# Mutational trials of a nanobody against a streptococcal acetyltransferase

The target is an acetyltransferase from Streptococcus.

Target sequence: MTELEKMLAGHLYDASDPVLRQEREVARKQMANFNRELEPKKRSSILKEWLGQTGQDIYMEPHFVCDYGSNIYLGENFYANFNTTMLDVCEIHIGKNAMIGPNCQFLYL

Starting nanobody, numbered sequentially along the chain: QVQLQESGGGLVQAGGSLRLSCAASGSDFPFSAMGWYRQAPGKQREFVAISRKLGNYYAGSVKGRFTISRDNAKNTVYLQMNSLEPEDTAVYYCNVIGERVIYWGQGTQVTVSA

Predicted structure:
């Protein structure tokens, strides 16, 4: 198995693997784009293109931080206030109609 | 509950092309990874390609000749194999990863004749 597959399956893995580094670098660029974007609709579009899955009507305030983003699955009508952290080494699934207050942290596991 | 059905294998002459498909059922979400492995007789199963939301990754031996793609609406992953060589002869297995579980298909035989 590749290190990417080990990570996704919750096994011991080498975080310094070049593919994992590349995926985190993409995530850092997407976080920077999201967190500097002032228009709410454009922020939502960044999430729709980046995250593993989202609903149609989603909203999130900056400053958003995560490991990958692509392992995050959001249901319909998702709302999150400021400073959300999602450490998505493994998949994070959030159901429909979730309302997340400021400074909320979601850890892998 | 997750079931994988591979198709598209067969016999082809060197230089030819094949397209493999693997349809997954039993999941309500796109898998975080969908990919292909192969096993030639007497060899260990080896990585071929894997598809992620923002990128695809290939083994060096197939880069430029094989293309992985996926259709999330159908929960299906494809492997387009061009410029096939006899060394590509193997049983090809699809795999998917979702919610920390790895699922494997039963495999489809690809045979490339000289």
């Amino acid at each position: 198995m590749t290190e990417l597959e080990k990570m996704l399956a919750g096994h011991l893995y080498d975080a310094s693997d070049p593919v994992l580094r590349q995926e985190r670098e993409v995530a850092r660029k997407q976080m920077a784009n999201f967190n500097r974007e002032l228009e709410p609709k454009k922020r939502s579009s960044i999430l729709k293109e980046w995250l593993g899955q989202t609903g149609q009507d989603i909203y999130m305030e900056p400053h958003f931080v995560c490991d990958y983003g692509s392992n995050i699955y959001l249901g319909e009508n998702f709302y999150a206030n400021f400073n959300t952290t999602m450490l998505d080494v493994c998949e994070i699934h959030i159901g429909k109609n979730a309302m997340i207050g400021p400074n909320c942290q979601f850890l892998y596991l | 509950q997750v079931q994988l059905q591979e198709s598209g294998g067969g016999l082809v002459q060197a230089g030819g092309s094949l397209r493999l498909s693997c349809a997954a059922s039993g999941s309500d979400f796109p898998f975080s990874a969908m990919g292909w492995y192969r096993q030639a007789p007497g060899k260990q199963r080896e990585f071929v390609a894997i598809s992620r939301k923002l990128g695809n990754y290939y083994a060096g031996s197939v880069k430029g000749r094989f293309t992985i793609s996926r259709d999330n609406a159908k929960n299906t992953v494809y492997l387009q194999m061009n410029s096939l060589e006899p060394e590509d002869t193997a049983v090809y297995y699809c795999n998917v990863i979702g919610e920390r579980v790895i699922y494997w298909g039963q495999g489809t035989q690809v045979t490339v004749s000289a």

All structures here are computer models, and the effects on binding are predicted from their interfaces rather than measured.

## Trial 1: Position 100

With threonine in place of the binder's Arg100, predicted binding goes down sharply. Arg100, in CDR3, lies against target Ala9 and Cys90, whereas the variant cannot be placed reliably on the target. A short, branched side chain may be unable to reach this patch, although there are no dependable new contacts to confirm that. The starting design remains the template, the best design so far and the basis for the next trial.

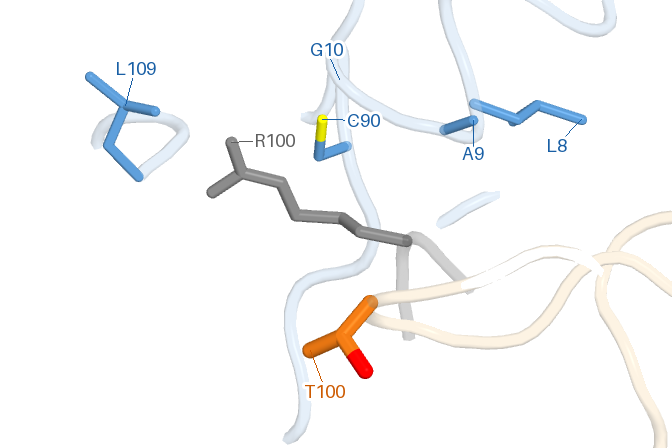
Threonine in place of Arg100, overlaid on the earlier pose near target Ala9 and Cys90, with the old side chain gray, the new one orange and target residues blue. These views use one predicted model apiece and draw its polar contacts as dashes; only those that persist from model to model count as bonds in the text.

## Trial 2: Position 98

Predicted affinity with arginine in place of Gly98 turns out higher. Both residues at this CDR3 position only graze target Glu91, so the contacts do not explain the gain. Attraction to the nearby carboxylate or a less flexible loop might contribute. Arg98 enters the template.

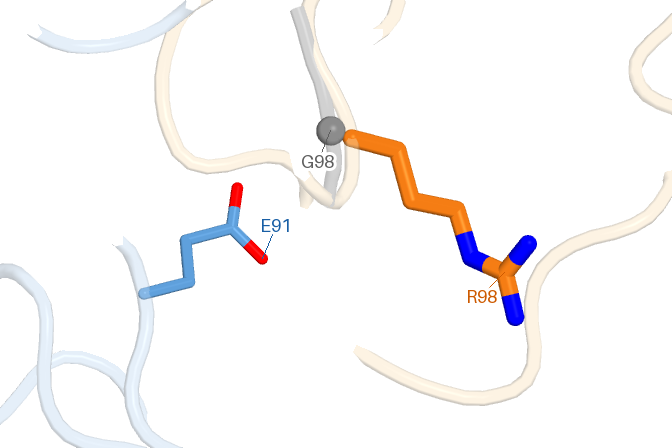
Arginine in place of Gly98, with target Glu91.

## Trial 3: Position 97

With valine in place of Ile97, the binder is predicted to hold the target about as firmly. In CDR3, isoleucine touches target Glu5 and Leu8, while the shorter valine reaches only Leu8. Binder Ile102 picks up Glu5, which may compensate, though binder Arg52 and Tyr57 lose touch with target Leu8 and Leu4, respectively. The template keeps Ile97.

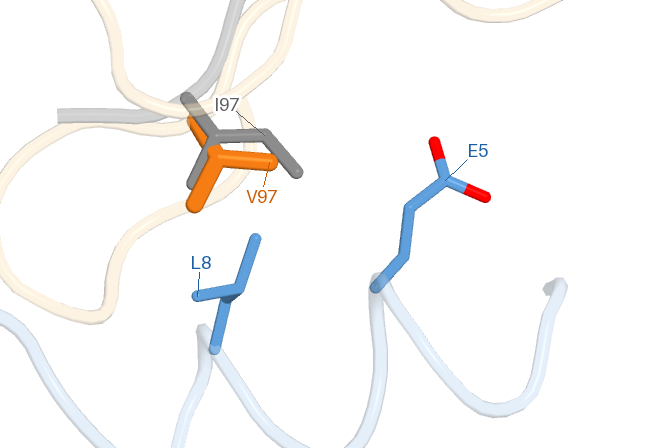
Valine in place of Ile97, with target Glu5 and Leu8.

## Trial 4: Position 32

Proline in place of Ser32 improves computed affinity for the target. This CDR1 position still rests against target Leu8 and Glu91 but gives up the serine's hydrogen bond to Glu91. Binder Arg98 now forms a salt bridge with that glutamate, while binder Arg52 leaves target Leu8 and binder Tyr57 leaves target Leu4. The compact ring plausibly stiffens the loop and frees the carboxylate for a charged partner. Pro32 is carried forward.

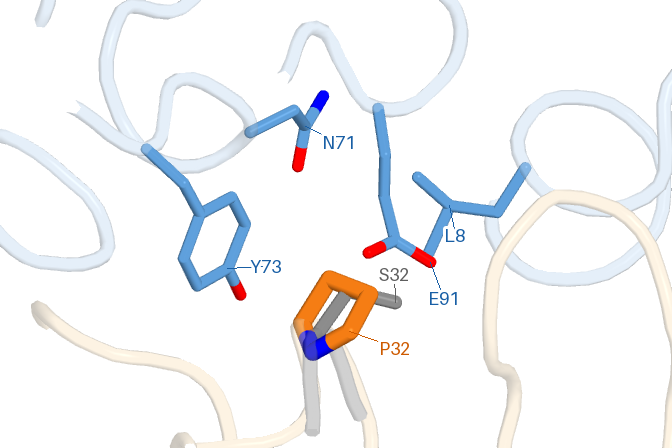
Proline in place of Ser32, with target Leu8, Asn71, Tyr73 and Glu91.

## Trial 5: Positions 54 and 97

The variant with tryptophan in place of Leu54 and tyrosine in place of Ile97 shows reduced predicted binding. In CDR2, Leu54 only brushes target Val26, Glu49 and Trp50; tryptophan settles against Val26 and Trp50 and hydrogen-bonds to the latter's backbone. Tyr97 keeps the contacts with target Glu5 and Leu8 and adds a hydrogen bond to Glu5.

Despite further gains elsewhere, binder Asn95 loses its own bond to Glu5, and binder Pro32 separates from Leu8. The larger rings may disturb their neighbours, but this trial cannot assign the loss to either mutation. Neither is kept.

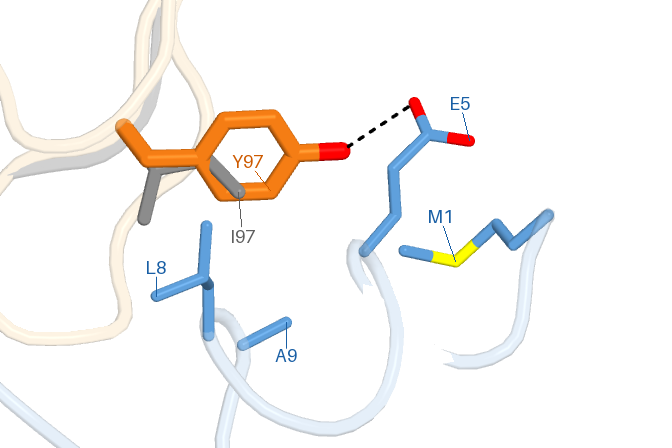
Tyrosine in place of Ile97, with target Met1, Glu5, Leu8 and Ala9.

## Trial 6: Position 52

With glycine in place of Arg52, modelled binding goes down steeply. This CDR2 arginine lies against target Leu4, forms a salt bridge with Glu23 and hydrogen-bonds to Ser70 and Asn71. Glycine makes no lasting contact, and the binder shifts, parting its Phe29 from target His93 and its Lys53 from the backbone of target Leu51. Arg52 therefore appears to anchor the pose, and it stays in the template.

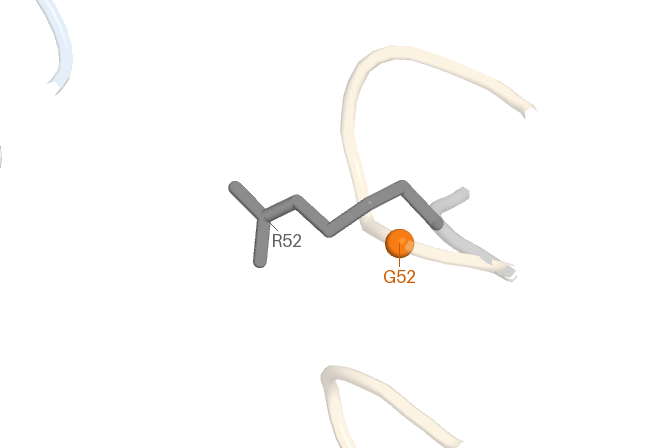
Glycine in place of Arg52, with the previous binder overlaid on the new pose and no target residue near enough to draw.

## Trial 7: Positions 55 and 57

Predicted affinity with threonine in place of Gly55 and histidine in place of Tyr57 turns out higher. Both sit in CDR2. Gly55 has no stable partner, whereas threonine hydrogen-bonds to target Glu23. Histidine preserves the tyrosine's contact with target Val19 and its hydrogen bond to Glu23, but no longer packs against that glutamate. Binder Leu54 also settles onto target Val26 and Gln30.

Fuller hydrogen bonding around Glu23 is a likely benefit, although the effects of the two mutations cannot be separated. Both enter the template.

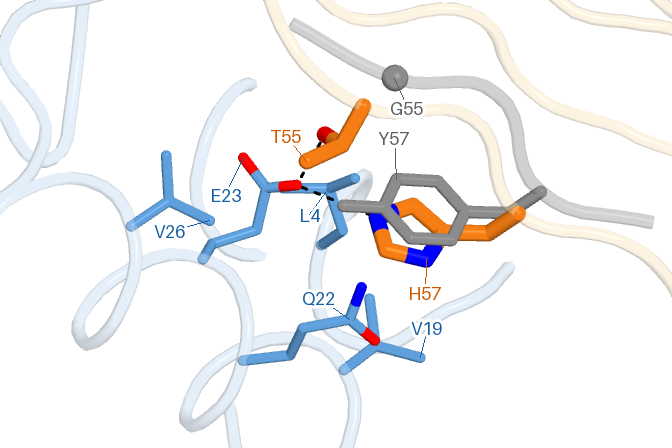
Threonine in place of Gly55 and histidine in place of Tyr57, with target Val19, Glu23 and Val26.

## Trial 8: Positions 32 and 52

With valine in place of Pro32 and methionine in place of Arg52, the binder is expected to hold the target far less firmly. Methionine touches target Leu4 and Leu8 but cannot reproduce the arginine's polar links to Glu23, Ser70 and Asn71. Position 32 moves from target Leu8 and Glu91 to Gly52 and Tyr73, and binder Pro30 loses its backbone hydrogen bond to Tyr73. Losing the arginine's network is a plausible cause, as in trial 6, but the CDR1 rearrangement may also matter. The template is unchanged.

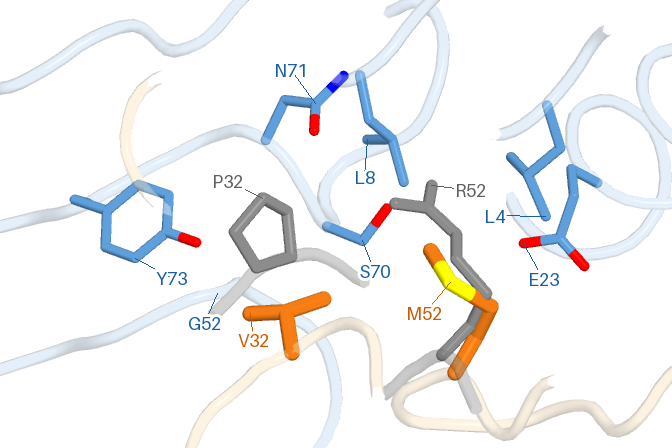
Valine in place of Pro32 and methionine in place of Arg52, with target Leu4, Leu8, Glu23, Gly52 and Tyr73.

## Trial 9: Positions 57 and 100

Phenylalanine in place of both His57 and Arg100 weakens predicted affinity. Phe57 lies against target Val19, Gln22 and Glu23, but cannot hydrogen-bond to Glu23 as histidine does. Phe100 retains target Ala9 and Cys90 and extends to Gly10 and Tyr108, while binder Glu99 loses target His93. The broader packing apparently fails to offset the loss of polar groups, though neither mutation is tested alone. Both are discarded.

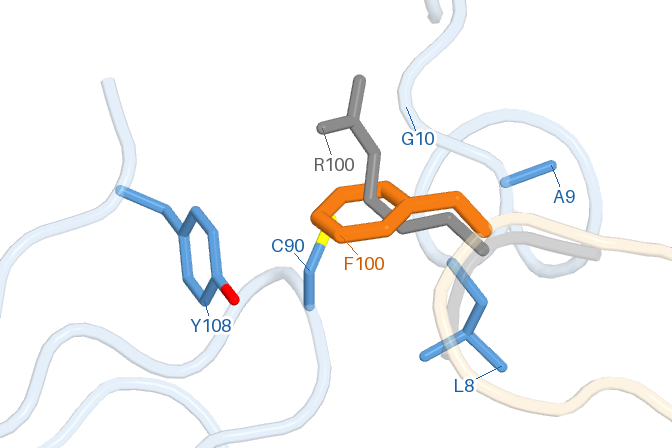
Phenylalanine in place of Arg100, with target Ala9, Gly10, Cys90 and Tyr108.

## Trial 10: Position 32

The variant with tyrosine in place of Pro32 shows greatly reduced computed binding. Tyrosine keeps target Glu91 but trades Leu8 for Tyr73. Binder Phe31 gains a backbone hydrogen bond with target Gly52, yet binder Phe29 comes off target Tyr73 and His93, and binder Pro30 loses its backbone bond to Tyr73. The bulky ring seems to push CDR1 out of its preferred arrangement. The template retains Pro32.

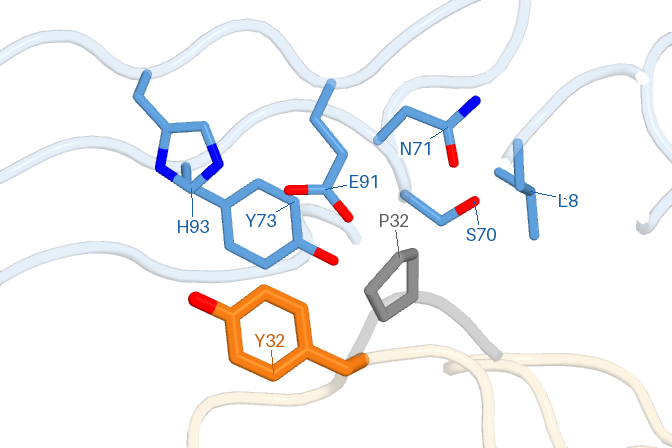
Tyrosine in place of Pro32, with target Leu8, Tyr73, Glu91 and His93.

## Trial 11: Position 30

With arginine in place of Pro30, predicted binding stays about level. This CDR1 residue keeps its packing against target Gln53 and its backbone hydrogen bond to Tyr73, and adds a backbone bond to Gln53. Nearby, binder Pro32 loses target Leu8. Position 30 probably acts largely through its main chain, which would explain why such different side chains fare alike. Pro30 stays in the template.

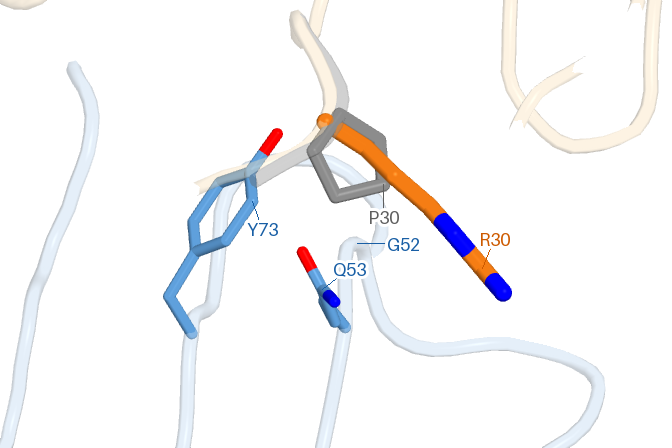
Arginine in place of Pro30, with target Gly52, Gln53 and Tyr73.

## Trial 12: Position 97

Modelled affinity with valine in place of Ile97, now on the updated template, turns out essentially unchanged. Valine again keeps target Leu8 and loses Glu5, and this time the binder's framework Tyr37 gains a hydrogen bond to the backbone of target Thr2. The extra carbon of isoleucine appears to add little in either background. The mutation is not adopted.

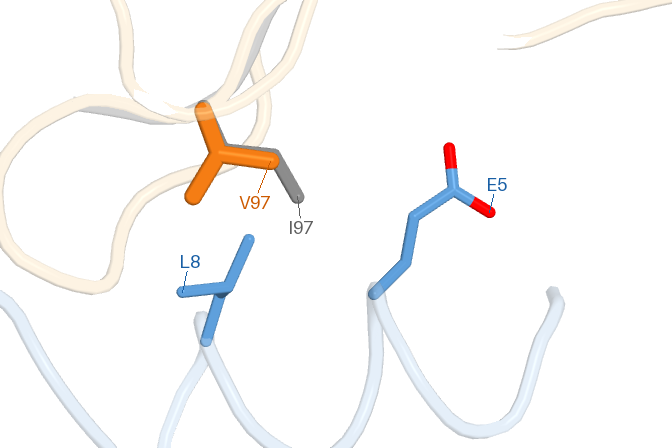
Valine in place of Ile97, beside target Glu5 and Leu8.

## Trial 13: Position 97

With serine in place of Ile97, the binder is predicted to grip the target about as firmly as before. Serine still touches target Leu8 but not Glu5. Binder Ile102 takes up the Glu5 contact, and binder Tyr37 bonds to the backbone of target Thr2. Even a small polar residue is tolerated, perhaps because its neighbours make up the difference. Ile97 remains.

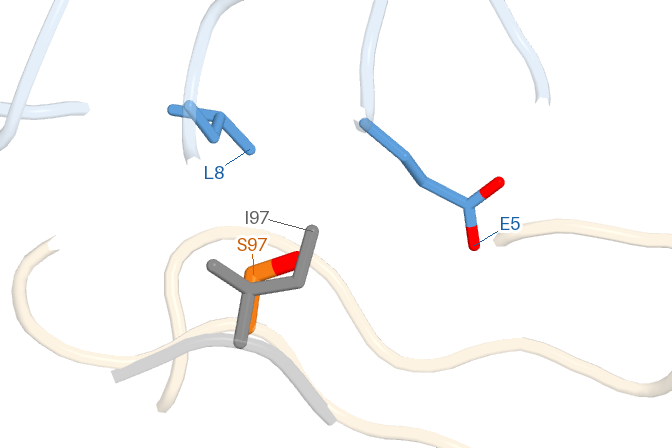
Serine in place of Ile97, with target Glu5 and Leu8.

## Trial 14: Positions 29 and 53

Tyrosine in place of Phe29, together with serine in place of Lys53, weakens computed affinity. In CDR1, either aromatic ring rests on target Tyr73 and His93. In CDR2, lysine hydrogen-bonds to the backbone of target Lys48 and Leu51, whereas serine bonds to the backbone of Trp50 and touches Ser70.

A long, positively charged side chain may better suit the exposed carbonyls at the end of this target helix. A cost from the added hydroxyl at position 29 cannot be excluded, however. Neither mutation is carried forward.

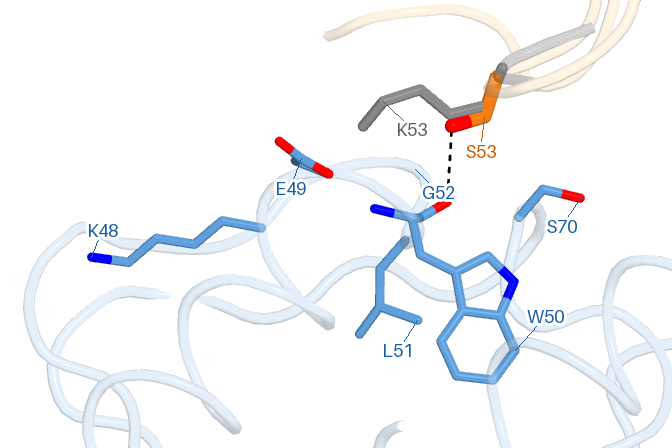
Serine in place of Lys53, with target Lys48, Trp50, Leu51 and Ser70.

## Trial 15: Position 99

The variant with serine in place of Glu99 shows roughly unchanged predicted binding. This CDR3 position keeps its backbone hydrogen bond to target Glu91 and loses its contact with His93, while binder Arg98 gains a hydrogen bond to target Tyr73. The glutamate side chain thus seems dispensable, but the template keeps it.

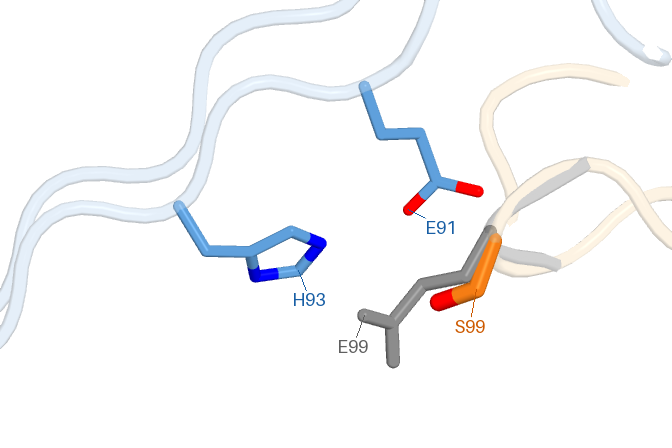
Serine in place of Glu99, with target Glu91 and His93.

## Trial 16: Position 99

With proline in place of Glu99, predicted binding falls sharply. Proline touches target Glu91, but the backbone hydrogen bond to it and the contact with His93 are gone. CDR1 also suffers: binder Pro30 loses its bond to target Tyr73, and Pro32 leaves target Leu8 and Glu91. Because serine is tolerated here, the likely cause lies in the main chain, where proline has no amide hydrogen to donate and restricts the loop's shape. The mutation is rejected.

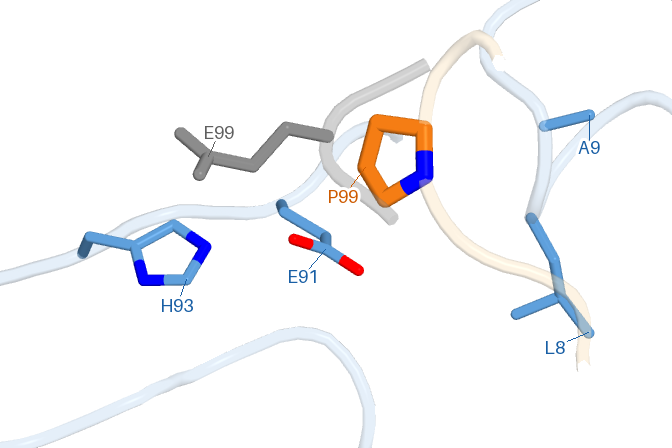
Proline in place of Glu99, with target Leu8, Ala9, Glu91 and His93.

## Trial 17: Position 52

Computed affinity with lysine in place of Arg52 turns out lower. Lysine preserves the contact with target Leu4 and the hydrogen bonds to Ser70 and Asn71, but touches Glu23 without forming the salt bridge. Positive charge alone seems insufficient, probably because arginine's broad guanidinium group can engage all these polar partners at once. The template keeps Arg52.

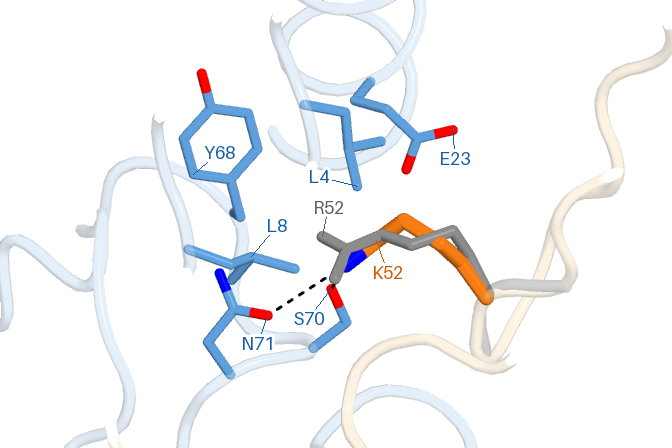
Lysine in place of Arg52, with target Leu4, Glu23, Ser70 and Asn71.

## Trial 18: Position 54

With tryptophan in place of Leu54 as the only mutation, the binder is predicted to hold the target less firmly. Leucine fits against target Val26, Gln30 and Trp50, while tryptophan retains Val26 and Trp50 but misses Gln30. Binder Lys53 gains a bond to the backbone of target Glu49, and binder Arg52 gains packing against target Glu23, evidently without making up the loss. In line with trial 5, the large flat ring seems to fit between these helices less well. Leu54 is retained.

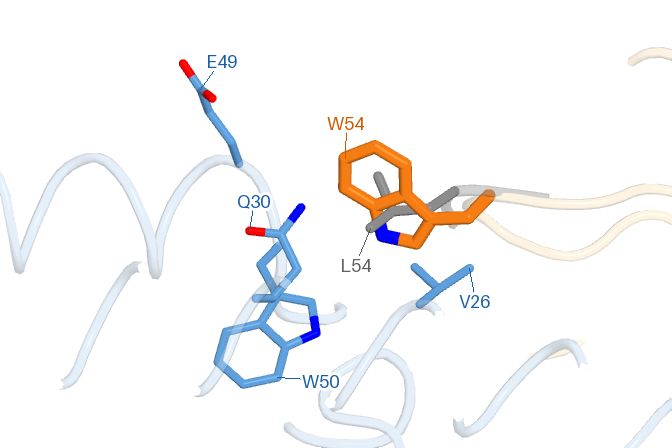
Tryptophan in place of Leu54, with target Val26, Gln30, Glu49 and Trp50.

## The resulting design

The best design carries proline in place of Ser32, threonine in place of Gly55, histidine in place of Tyr57 and arginine in place of Gly98. It is predicted to bind far better than the starting nanobody, and its interface is modelled with confidence.

Final sequence: QVQLQESGGGLVQAGGSLRLSCAASGSDFPFPAMGWYRQAPGKQREFVAISRKLTNHYAGSVKGRFTISRDNAKNTVYLQMNSLEPEDTAVYYCNVIRERVIYWGQGTQVTVSA

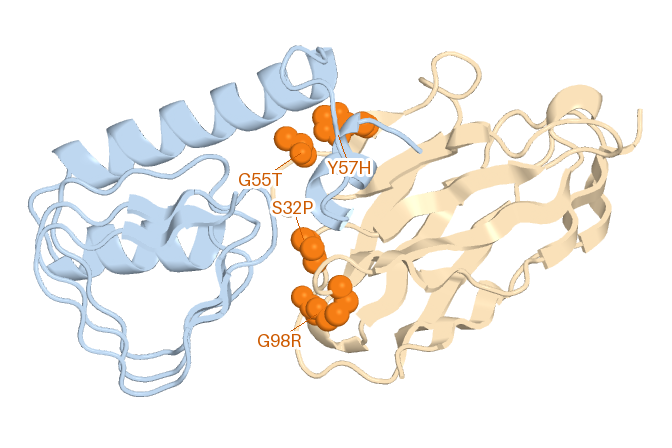
The final complex, with the target pale blue, the binder pale orange and the side chains that differ from the start as orange spheres.

## What the predictions favor

The predictions favor a binder that supplies polar partners to target Glu23 and Glu91. Around Glu23, they prefer arginine at binder position 52, which also reaches target Ser70 and Asn71, supported by the hydrogen-bonding pair Thr55 and His57. Around Glu91, they prefer a compact proline at 32, arginine at 98 and a residue at 99 that preserves the backbone hydrogen bond.

The favored design also keeps an aromatic ring at 29 against target Tyr73 and His93, lysine at 53 for the target backbone, a medium-sized aliphatic side chain at 54 and a long arginine at 100. Support for Phe29 and Lys53 comes only from a paired change. The contacts of binder Tyr37, Phe47, Ile50, Asn95 and Ile102 with the target's N-terminal segment persist in the final design, but these positions are untested. There is latitude for arginine at 30, valine or serine at 97 and serine at 99, without predicted gain.

The predictions argue against replacing Arg52, even with lysine, and against a bulky ring at 32 or 54, proline at 99 or threonine at 100. Added aromatic contact is no assurance of better predicted binding, particularly where it comes at the expense of existing hydrogen bonds.